# Replacing residues in a nanobody against a four helix bundle protein

The target is a four helix bundle protein from Katanobacteria: MLSRQDQLVERLTKFALDCANLLKSLSLTEQNKIYGKQLVRSSSSIGANYVEATVASSKKEFANCVNIARREAKESLYWLNLLRKVSNSTDFIDLVDESEQILRILSAMVKTSKLE

The starting nanobody, numbered sequentially along its chain, is: QVQLVESGGGSVQAGGSLRLSCAASGQTFLLSQMGWFRQAPGKEREGVAALRVGSGRTYYADSVKGRFTVSLDNAKNTVYLQMNSLKPEDTALYYCAATILFSRRYLSPSEYSYWGQGTQVTVSA

Predicted starting complex, target first:
């Protein structure tokens, strides 16, 4: 049985891979290439920063790493919405929704870690 | 660990209605989607209806569109399936399912990790 932390790492990893896979279906316009590179970077950074949080040596370090992951989730949402608009594709609706849910999860974790 | 408990099954005549409930407990914080599945004797389990936790976006099998409605009460961690205009073909064991991993295959049983024990629905002609 995966721990709660391991389950979240798995979900964040899948999100990043789903973003990358959806980008493969887009035409290779300059906008799609530029915005897509940004999404690949930000979406994969969510999990990377959360993984760093899982090995934090203090509650403060944990909160900082999760907050960075939260900001990367917010940025991913921005790039997803840009890509949705420029591609005029409904395929992004589910990933926008997932990014919003990840943002809510990480925001709650930051809030809880500050309250102790 | 997520536990799912269905209730509300029973017998009704064709054209009748039933409402199924599924109470979720345990580590529900990371659930991404929940759904209803059914299995008639000798047939494979099939997806009936599903929803995204959070946004509430819903998905339905073609065979139940317009007749069934799935909904979520976040305060009670309970998902419902309202079944109207029931047909004998709707007779099956109905399962509640949930998962933490997002999937666009909302009605595929293989995408769900947690399952209830099922509740029987029988629709007589």
């Amino acid at each position: 049985m995966l721990s709660r932390q391991d389950q979240l790492v798995e979900r964040l990893t899948k999100f990043a891979l789903d973003c990358a896979n959806l980008l493969k279906s887009l035409s290779l316009t300059e906008q799609n290439k530029i915005y897509g590179k940004q999404l690949v970077r930000s979406s994969s950074s969510i999990g990377a920063n959360y993984v760093e949080a899982t090995v934090a040596s203090s509650k403060k370090e944990f909160a900082n790493c999760v907050n960075i992951a939260r900001r990367e989730a917010k940025e991913s949402l921005y790039w997803l919405n840009l890509l949705r608009k420029v591609s005029n594709s409904t395929d992004f609706i589910d990933l926008v929704d997932e990014s919003e849910q990840i943002l809510r999860i990480l925001s709650a974790m930051v809030k809880t870690s500050k309250l102790e | 660990q997520v536990q799912l408990v269905e209730s509300g099954g029973g017998s009704v005549q064709a054209g009748g209605s039933l409402r199924l409930s599924c109470a979720a407990s345990g580590q529900t914080f990371l659930l991404s989607q929940m759904g209803w599945f059914r299995q008639a004797p000798g047939k494979e389990r099939e997806g009936v209806a599903a929803l995204r936790v959070g946004s509430g976006r819903t998905y339905y099998a073609d065979s139940v569109k317009g007749r069934f409605t799935v909904s979520l009460d976040n305060a009670k961690n309970t998902v419902y399936l309202q079944m109207n205009s029931l047909k004998p073909e709707d007779t099956a064991l109905y399962y509640c399912a949930a998962t933490i991993l997002f999937s666009r295959r909302y009605l595929s049983p293989s995408e769900y990790s947690y399952w209830g024990q099922g509740t029987q629905v029988t629709v007589s002609a």

No binding was measured, and every structure and outcome described here comes from computational prediction.

## Arg52 to Leu

Replacing Arg52 with Leu in the binder's CDR2 is predicted to strongly disfavor binding. Arg52 forms salt bridges with target Asp97 and Glu98, although it also lies near the like charge of target Arg11. With Leu, the binder cannot be placed reliably, which suggests that losing the salt bridges outweighs any relief from repulsion. The starting design remains the template, the best design so far and the basis of the next mutant.

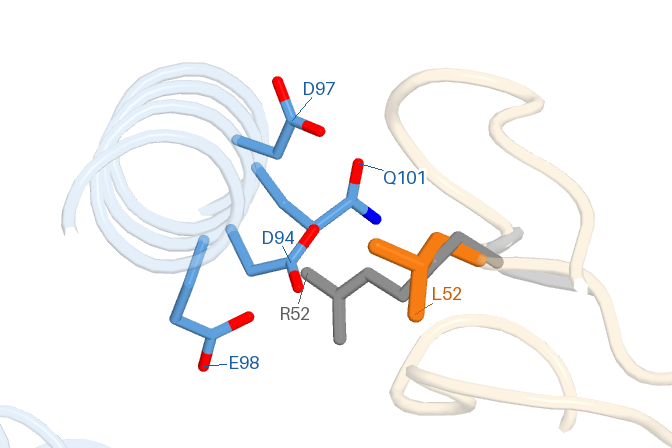
Arg52 to Leu, with the old side chain in gray, the new one in orange, and target Asp94, Asp97, Glu98 and Gln101 in blue. In every panel, a dashed line is a polar contact in that particular model; only those that persist from model to model count as bonds in the text.

## Ser32 to Glu

Carrying Ser32 to Glu in CDR1, the binder is expected to interact far more weakly than the template. Ser32 only grazes target Arg11 and Gln101. Glu might seem a natural partner for that arginine, but no dependable binding mode emerges, perhaps because the longer side chain does not fit. Ser32 stays.

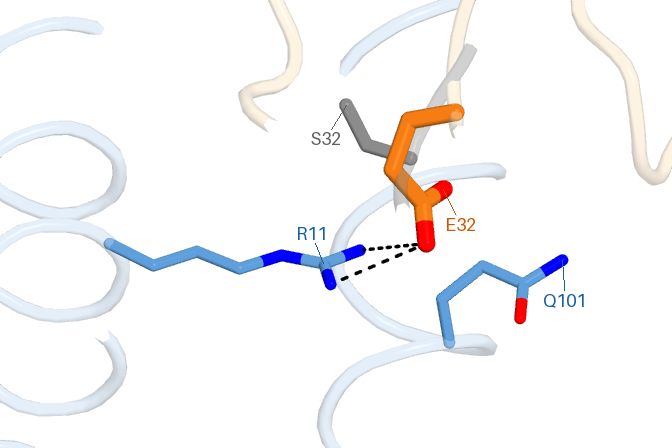
Ser32 to Glu beside target Arg11 and Gln101.

## Thr99 to Gly, Pro109 to Ala and Ser113 to Ala

The mutant combining Thr99 to Gly, Pro109 to Ala and Ser113 to Ala shows greatly reduced predicted binding. None of these CDR3 residues touches the target consistently, so contacts do not explain why its placement becomes uncertain. A change in loop shape is one possibility. All three replacements are dropped.

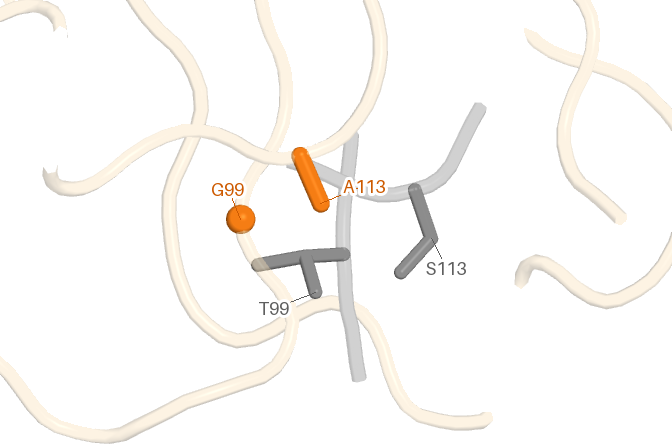
Thr99 to Gly and Ser113 to Ala, with no target residue near enough to draw.

## Gly54 to Gln

Gly54 to Gln in CDR2 heavily disfavors binding in the model. Gly54 just brushes the target's Arg104, and the mutant has no well-defined position on the target. Glycine takes little room and allows backbone angles that other residues resist, and either property may matter here. The template is unchanged.

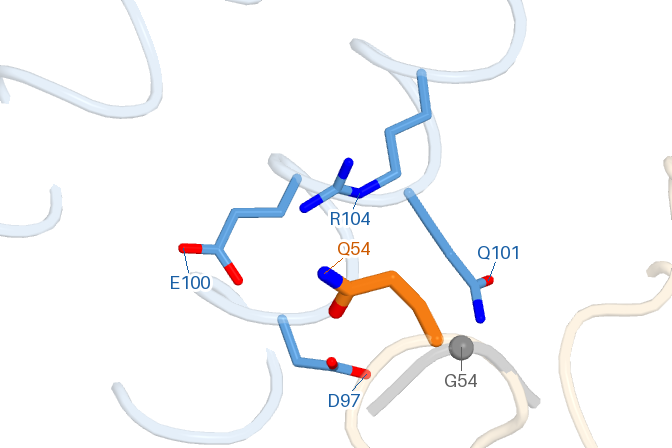
Gly54 to Gln near target Asp97, Glu100, Gln101 and Arg104.

## Arg104 to Tyr

With Arg104 to Tyr in its own CDR3, the binder forms a weaker predicted interaction than the template. This arginine makes salt bridges with target Asp91 and Asp94 and rests against the latter. A bulky, neutral ring probably suits this acidic patch less well, though the mutant complex is too uncertain to show new contacts. Tyr is not kept.

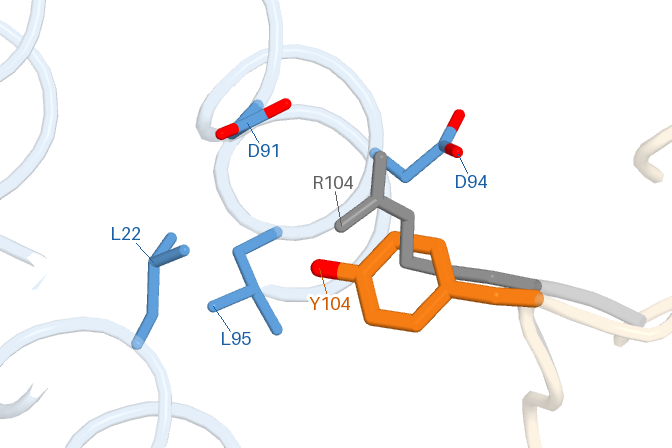
Binder Arg104 to Tyr among target Leu22, Asp91, Asp94 and Leu95.

## Ser55 to Tyr

The Ser55 to Tyr mutant shows sharply reduced computed binding. In CDR2, Ser55 hydrogen bonds to target Asp97, whereas the mutant finds no convincing fit. Tyr also has a hydroxyl, but holds it much farther from the backbone, probably too far to preserve that bond. The template keeps Ser55.

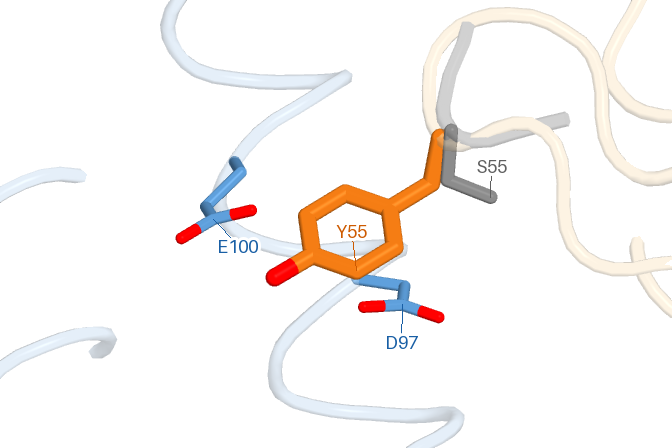
Ser55 to Tyr beside target Asp97 and Glu100.

## Ile100 to Val, Leu101 to Pro and Phe102 to Ala

Together, Ile100 to Val, Leu101 to Pro and Phe102 to Ala in CDR3 are predicted to favor binding. Val100 keeps the packing that Ile made on target Gln7 and adds target Arg11. Pro101 lies against target Glu10 and Lys14, where Leu lay against Glu10 and Arg11. Ala102 retains the backbone hydrogen bond to target Lys14 and the contact with Glu98, but gives up the packing on Asp94.

Elsewhere, binder Arg52 is no longer close to the like charge of target Arg11, and binder Val53 loses its backbone hydrogen bond to target Gln101. Smaller side chains may let the loop seat better, but this mutant cannot separate their contributions. It becomes the template.

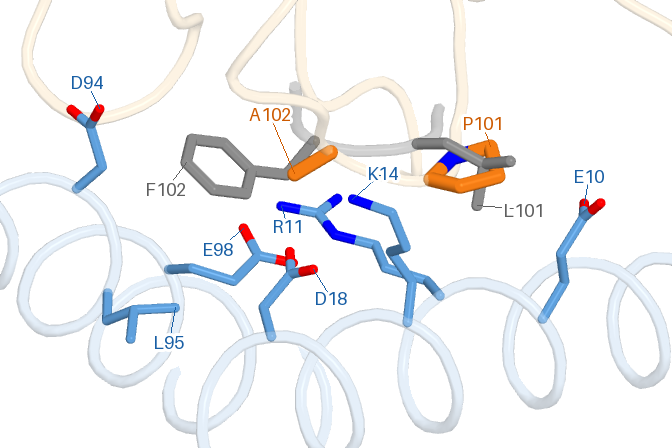
Leu101 to Pro and Phe102 to Ala, with target residues including Glu10, Arg11, Lys14, Asp94 and Glu98.

## Gly54 to Ile

Carrying Gly54 to Ile, the binder has a far weaker modelled interaction than the new template. Gly54 now lightly touches target Gln101, and Ile leaves the complex unresolved. Both a polar and a hydrophobic side chain have fared badly here, which points to a need for glycine's size or flexibility. Gly54 stays.

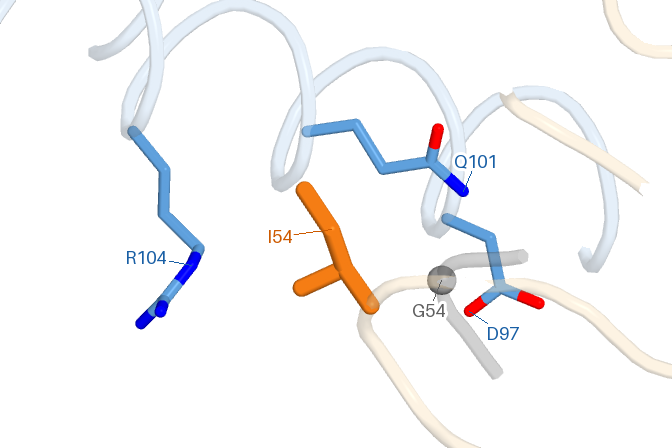
Gly54 to Ile near target Asp97, Gln101 and Arg104.

## Tyr59 to Arg

The Tyr59 to Arg mutant shows improved predicted binding. Tyr59 in CDR2 hydrogen bonds to target Asp94, while Arg59 hardly reaches it, so direct contacts do not account for the gain. A positive charge near an acidic surface may help through longer-range attraction. Arg59 joins the template.

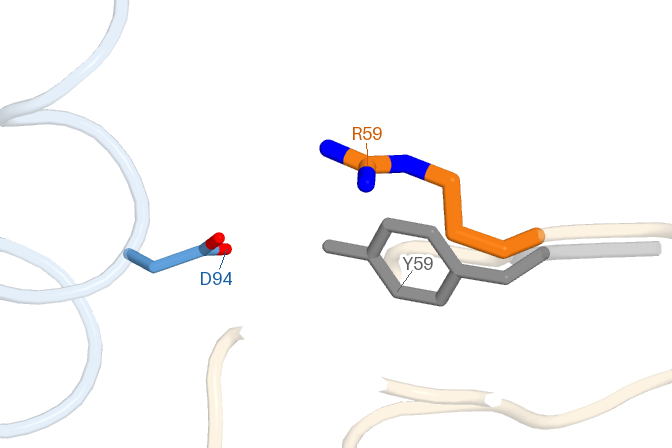
Tyr59 to Arg beside target Asp94.

## Tyr106 to Trp

Tyr106 to Trp in CDR3 is computed to strongly disfavor binding. Tyr106 both hydrogen bonds to target Asp94 and presses against it. Trp is larger and lacks the hydroxyl, either of which could explain why the mutant has no reliable placement. Tyr106 is retained.

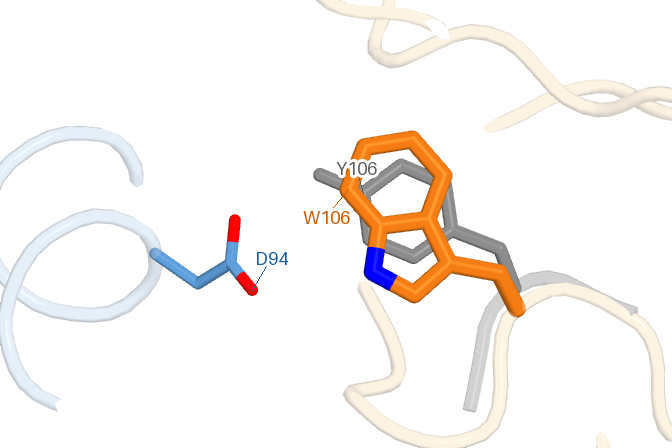
Tyr106 to Trp near target Asp94, with the mutant laid onto the template's pose.

## Ser32 to Tyr, Arg52 to Thr and Val100 to Gln

With Ser32 to Tyr, Arg52 to Thr and Val100 to Gln, the binder is expected to hold the target far more weakly than the template does. In the template, Ser32 skims target Arg11, Val100 packs against target Gln7 and Arg11, and Arg52 now rests on target Asp94 and forms a salt bridge with it. The mutant alters all three loops and yields no trustworthy complex, so no single replacement can be blamed. None is kept.

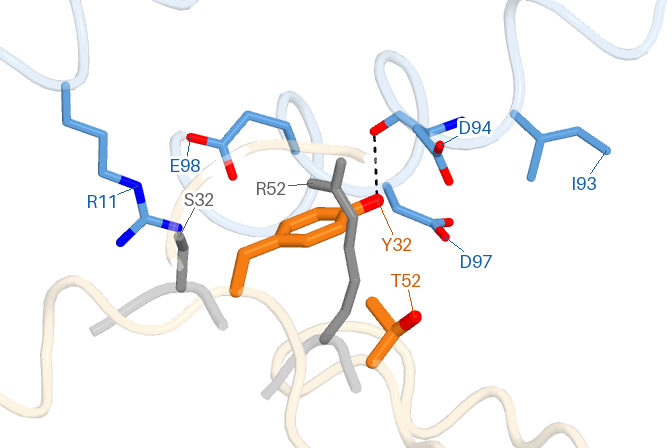
Ser32 to Tyr and Arg52 to Thr, with target Arg11, Ile93, Asp94, Asp97 and Glu98.

## Arg104 to Ser

The binder's Arg104 to Ser mutant shows improved binding in the model. In the current template, Arg104 leans on target Asp94 without the salt bridges it made in the starting design. Ser104 hydrogen bonds to that aspartate instead. A short polar side chain with a definite partner plausibly serves better than a long, unpaired one. Ser104 is carried forward.

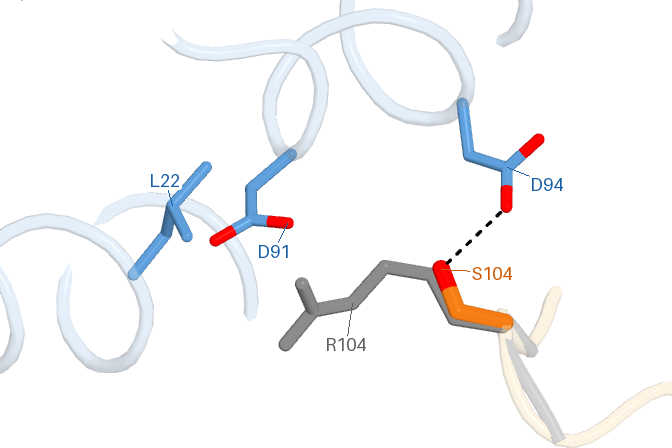
Binder Arg104 to Ser near target Leu22, Asp91 and Asp94.

## Gln27 to Ser, Ala102 to Asp and Ser104 to Lys

Combining Gln27 to Ser, Ala102 to Asp and Ser104 to Lys is predicted to greatly disfavor binding. Gln27 in CDR1 has only glancing contact with target Leu2, Arg4 and Gln7, while Ala102 engages target Lys14 and Glu98, and Ser104 bonds to target Asp94. The mutant's contacts cannot be assigned. Asp102 could be repelled by target Glu98, but its effect is not isolated. The template stands.

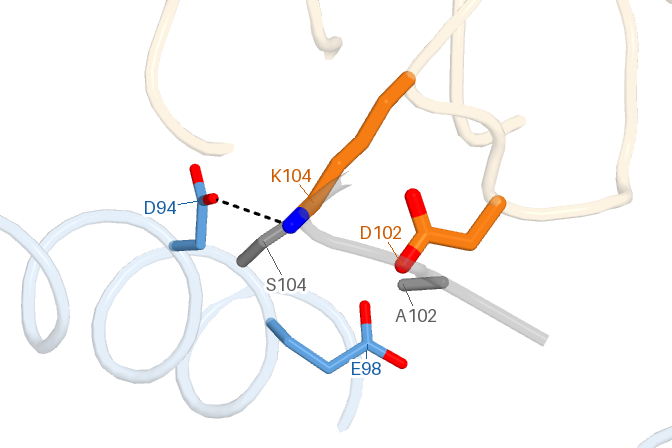
Ala102 to Asp and Ser104 to Lys beside target Asp94 and Glu98.

## Leu31 to Gly, Pro101 to Asp and Ser103 to Phe

Carrying Leu31 to Gly, Pro101 to Asp and Ser103 to Phe, the binder forms a much weaker computed interaction than the template. Leu31 and Ser103 scarcely touch target Arg11 and Lys14, respectively, while Pro101 sits against target Glu10 and Lys14. No clear arrangement emerges for the mutant. Lost packing, looser loops or added bulk could each contribute, and all three replacements are discarded.

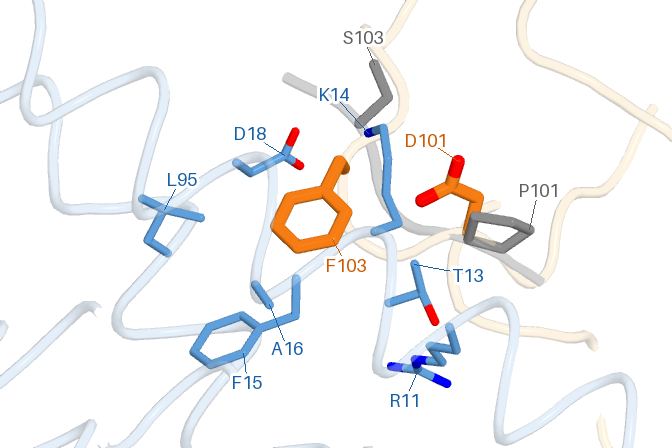
Pro101 to Asp and Ser103 to Phe laid onto the template's pose, near target residues including Arg11, Lys14 and Asp18.

## Ser104 to Lys

The single Ser104 to Lys mutant shows reduced predicted binding. The serine's hydrogen bond to target Asp94 gives way to marginal contact, so an opposite charge alone appears insufficient. The loss is milder than in the triple mutant containing Lys104, suggesting that Ser27, Asp102 or both added to the damage there. Ser104 stays.

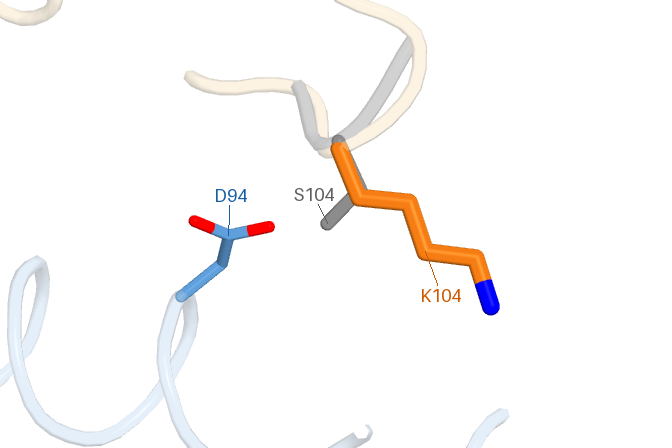
Ser104 to Lys beside target Asp94.

## Phe29 to Leu

Phe29 to Leu in CDR1 has a roughly neutral influence on modelled binding. Phe29 packs against target Ile105, whereas Leu29 merely grazes target Arg4, and binder Tyr114 loses its hydrogen bond to target Gln7. These contacts may therefore contribute little. With no clear gain, the template keeps Phe29.

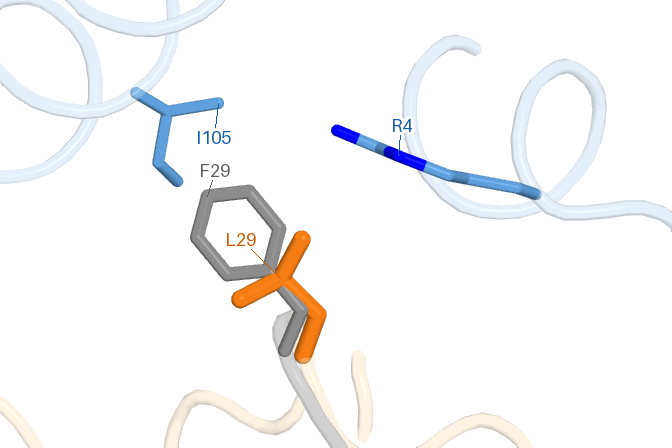
Phe29 to Leu with target Arg4 and Ile105.

## Arg52 to Ser, Ser103 to Gln and Ser104 to Arg

With Arg52 to Ser, Ser103 to Gln and Ser104 to Arg, the binder's predicted interaction is far weaker than the template's. Ser103 only brushes target Lys14, but Arg52 and Ser104 hold target Asp94 through a salt bridge and a hydrogen bond. Replacing both may be why the mutant cannot be positioned with confidence, though the separate effects are unknown. The template is unchanged.

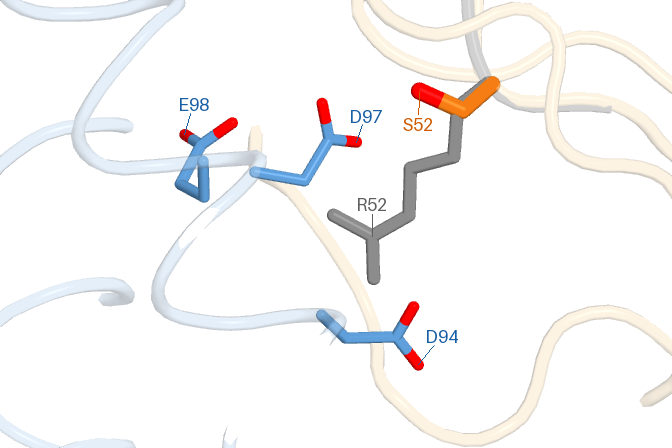
Arg52 to Ser laid onto the template's pose, with target Asp94, Asp97 and Glu98.

## Ala102 to Phe

The Ala102 to Phe mutant shows reduced computed binding. Phe keeps the backbone hydrogen bond to target Lys14 and the packing on Glu98, and again reaches Asp94. However, binder Ser104 loses its hydrogen bond to Asp94, and binder Arg52 shifts its salt bridge from Asp94 to Glu98, close to the like charge of target Arg11. This reversal isolates position 102 and suggests that the ring displaces better partners for Asp94. Ala102 is retained.

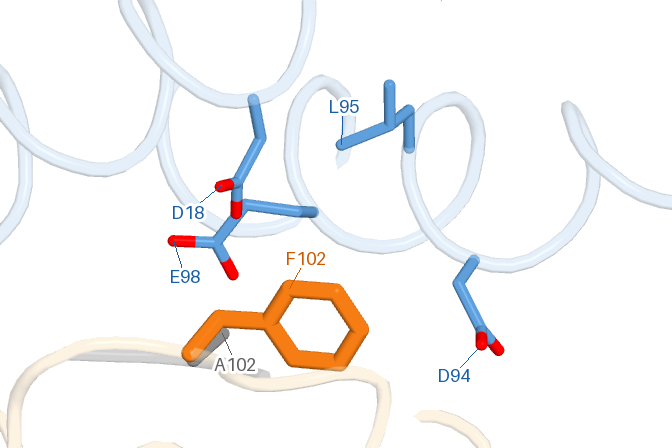
Ala102 to Phe among target Asp18, Asp94, Leu95 and Glu98.

## The resulting design

The best design overall is: QVQLVESGGGSVQAGGSLRLSCAASGQTFLLSQMGWFRQAPGKEREGVAALRVGSGRTRYADSVKGRFTVSLDNAKNTVYLQMNSLKPEDTALYYCAATVPASSRYLSPSEYSYWGQGTQVTVSA

It carries Tyr59 to Arg, Ile100 to Val, Leu101 to Pro, Phe102 to Ala and Arg104 to Ser. Its predicted binding is far better than that of the starting design, with moderate confidence in the modelled interface.

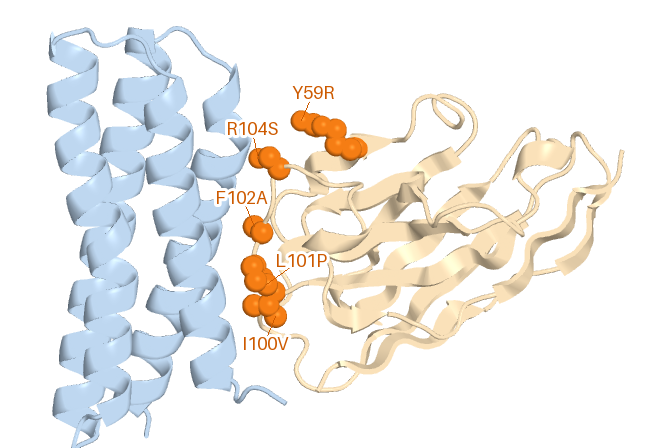
The final complex, with the target in pale blue, the binder in pale orange and the side chains that differ from the start as orange spheres.

## What this target wants from a binder

The predictions favor a cluster of polar partners around target Asp94: salt bridges from binder Arg52 and Arg57, and hydrogen bonds from Ser104 and Tyr106. A small Ala at binder position 102 appears to leave room for this cluster while its backbone bonds to target Lys14. Nearby, the favored binder has Arg at 59, Gly at 54 and a short Ser at 55 that bonds to target Asp97.

Along the target's N-terminal helix, the predictions favor compact packing by binder Val100 and Pro101, though neither was tested alone. Binder Leu30, never replaced, packs against target Arg4, Gln7, Leu8 and Ile105, and its neighbor at position 29 accepts either Phe or Leu.

The predictions disfavor the larger side chains tried at binder positions 32, 54, 55, 102 and 106, the loss of Arg52, and long or aromatic residues at 104. Around this target's acidic patch, a positive charge helps only in some places, and a short side chain that makes a hydrogen bond can be the better choice.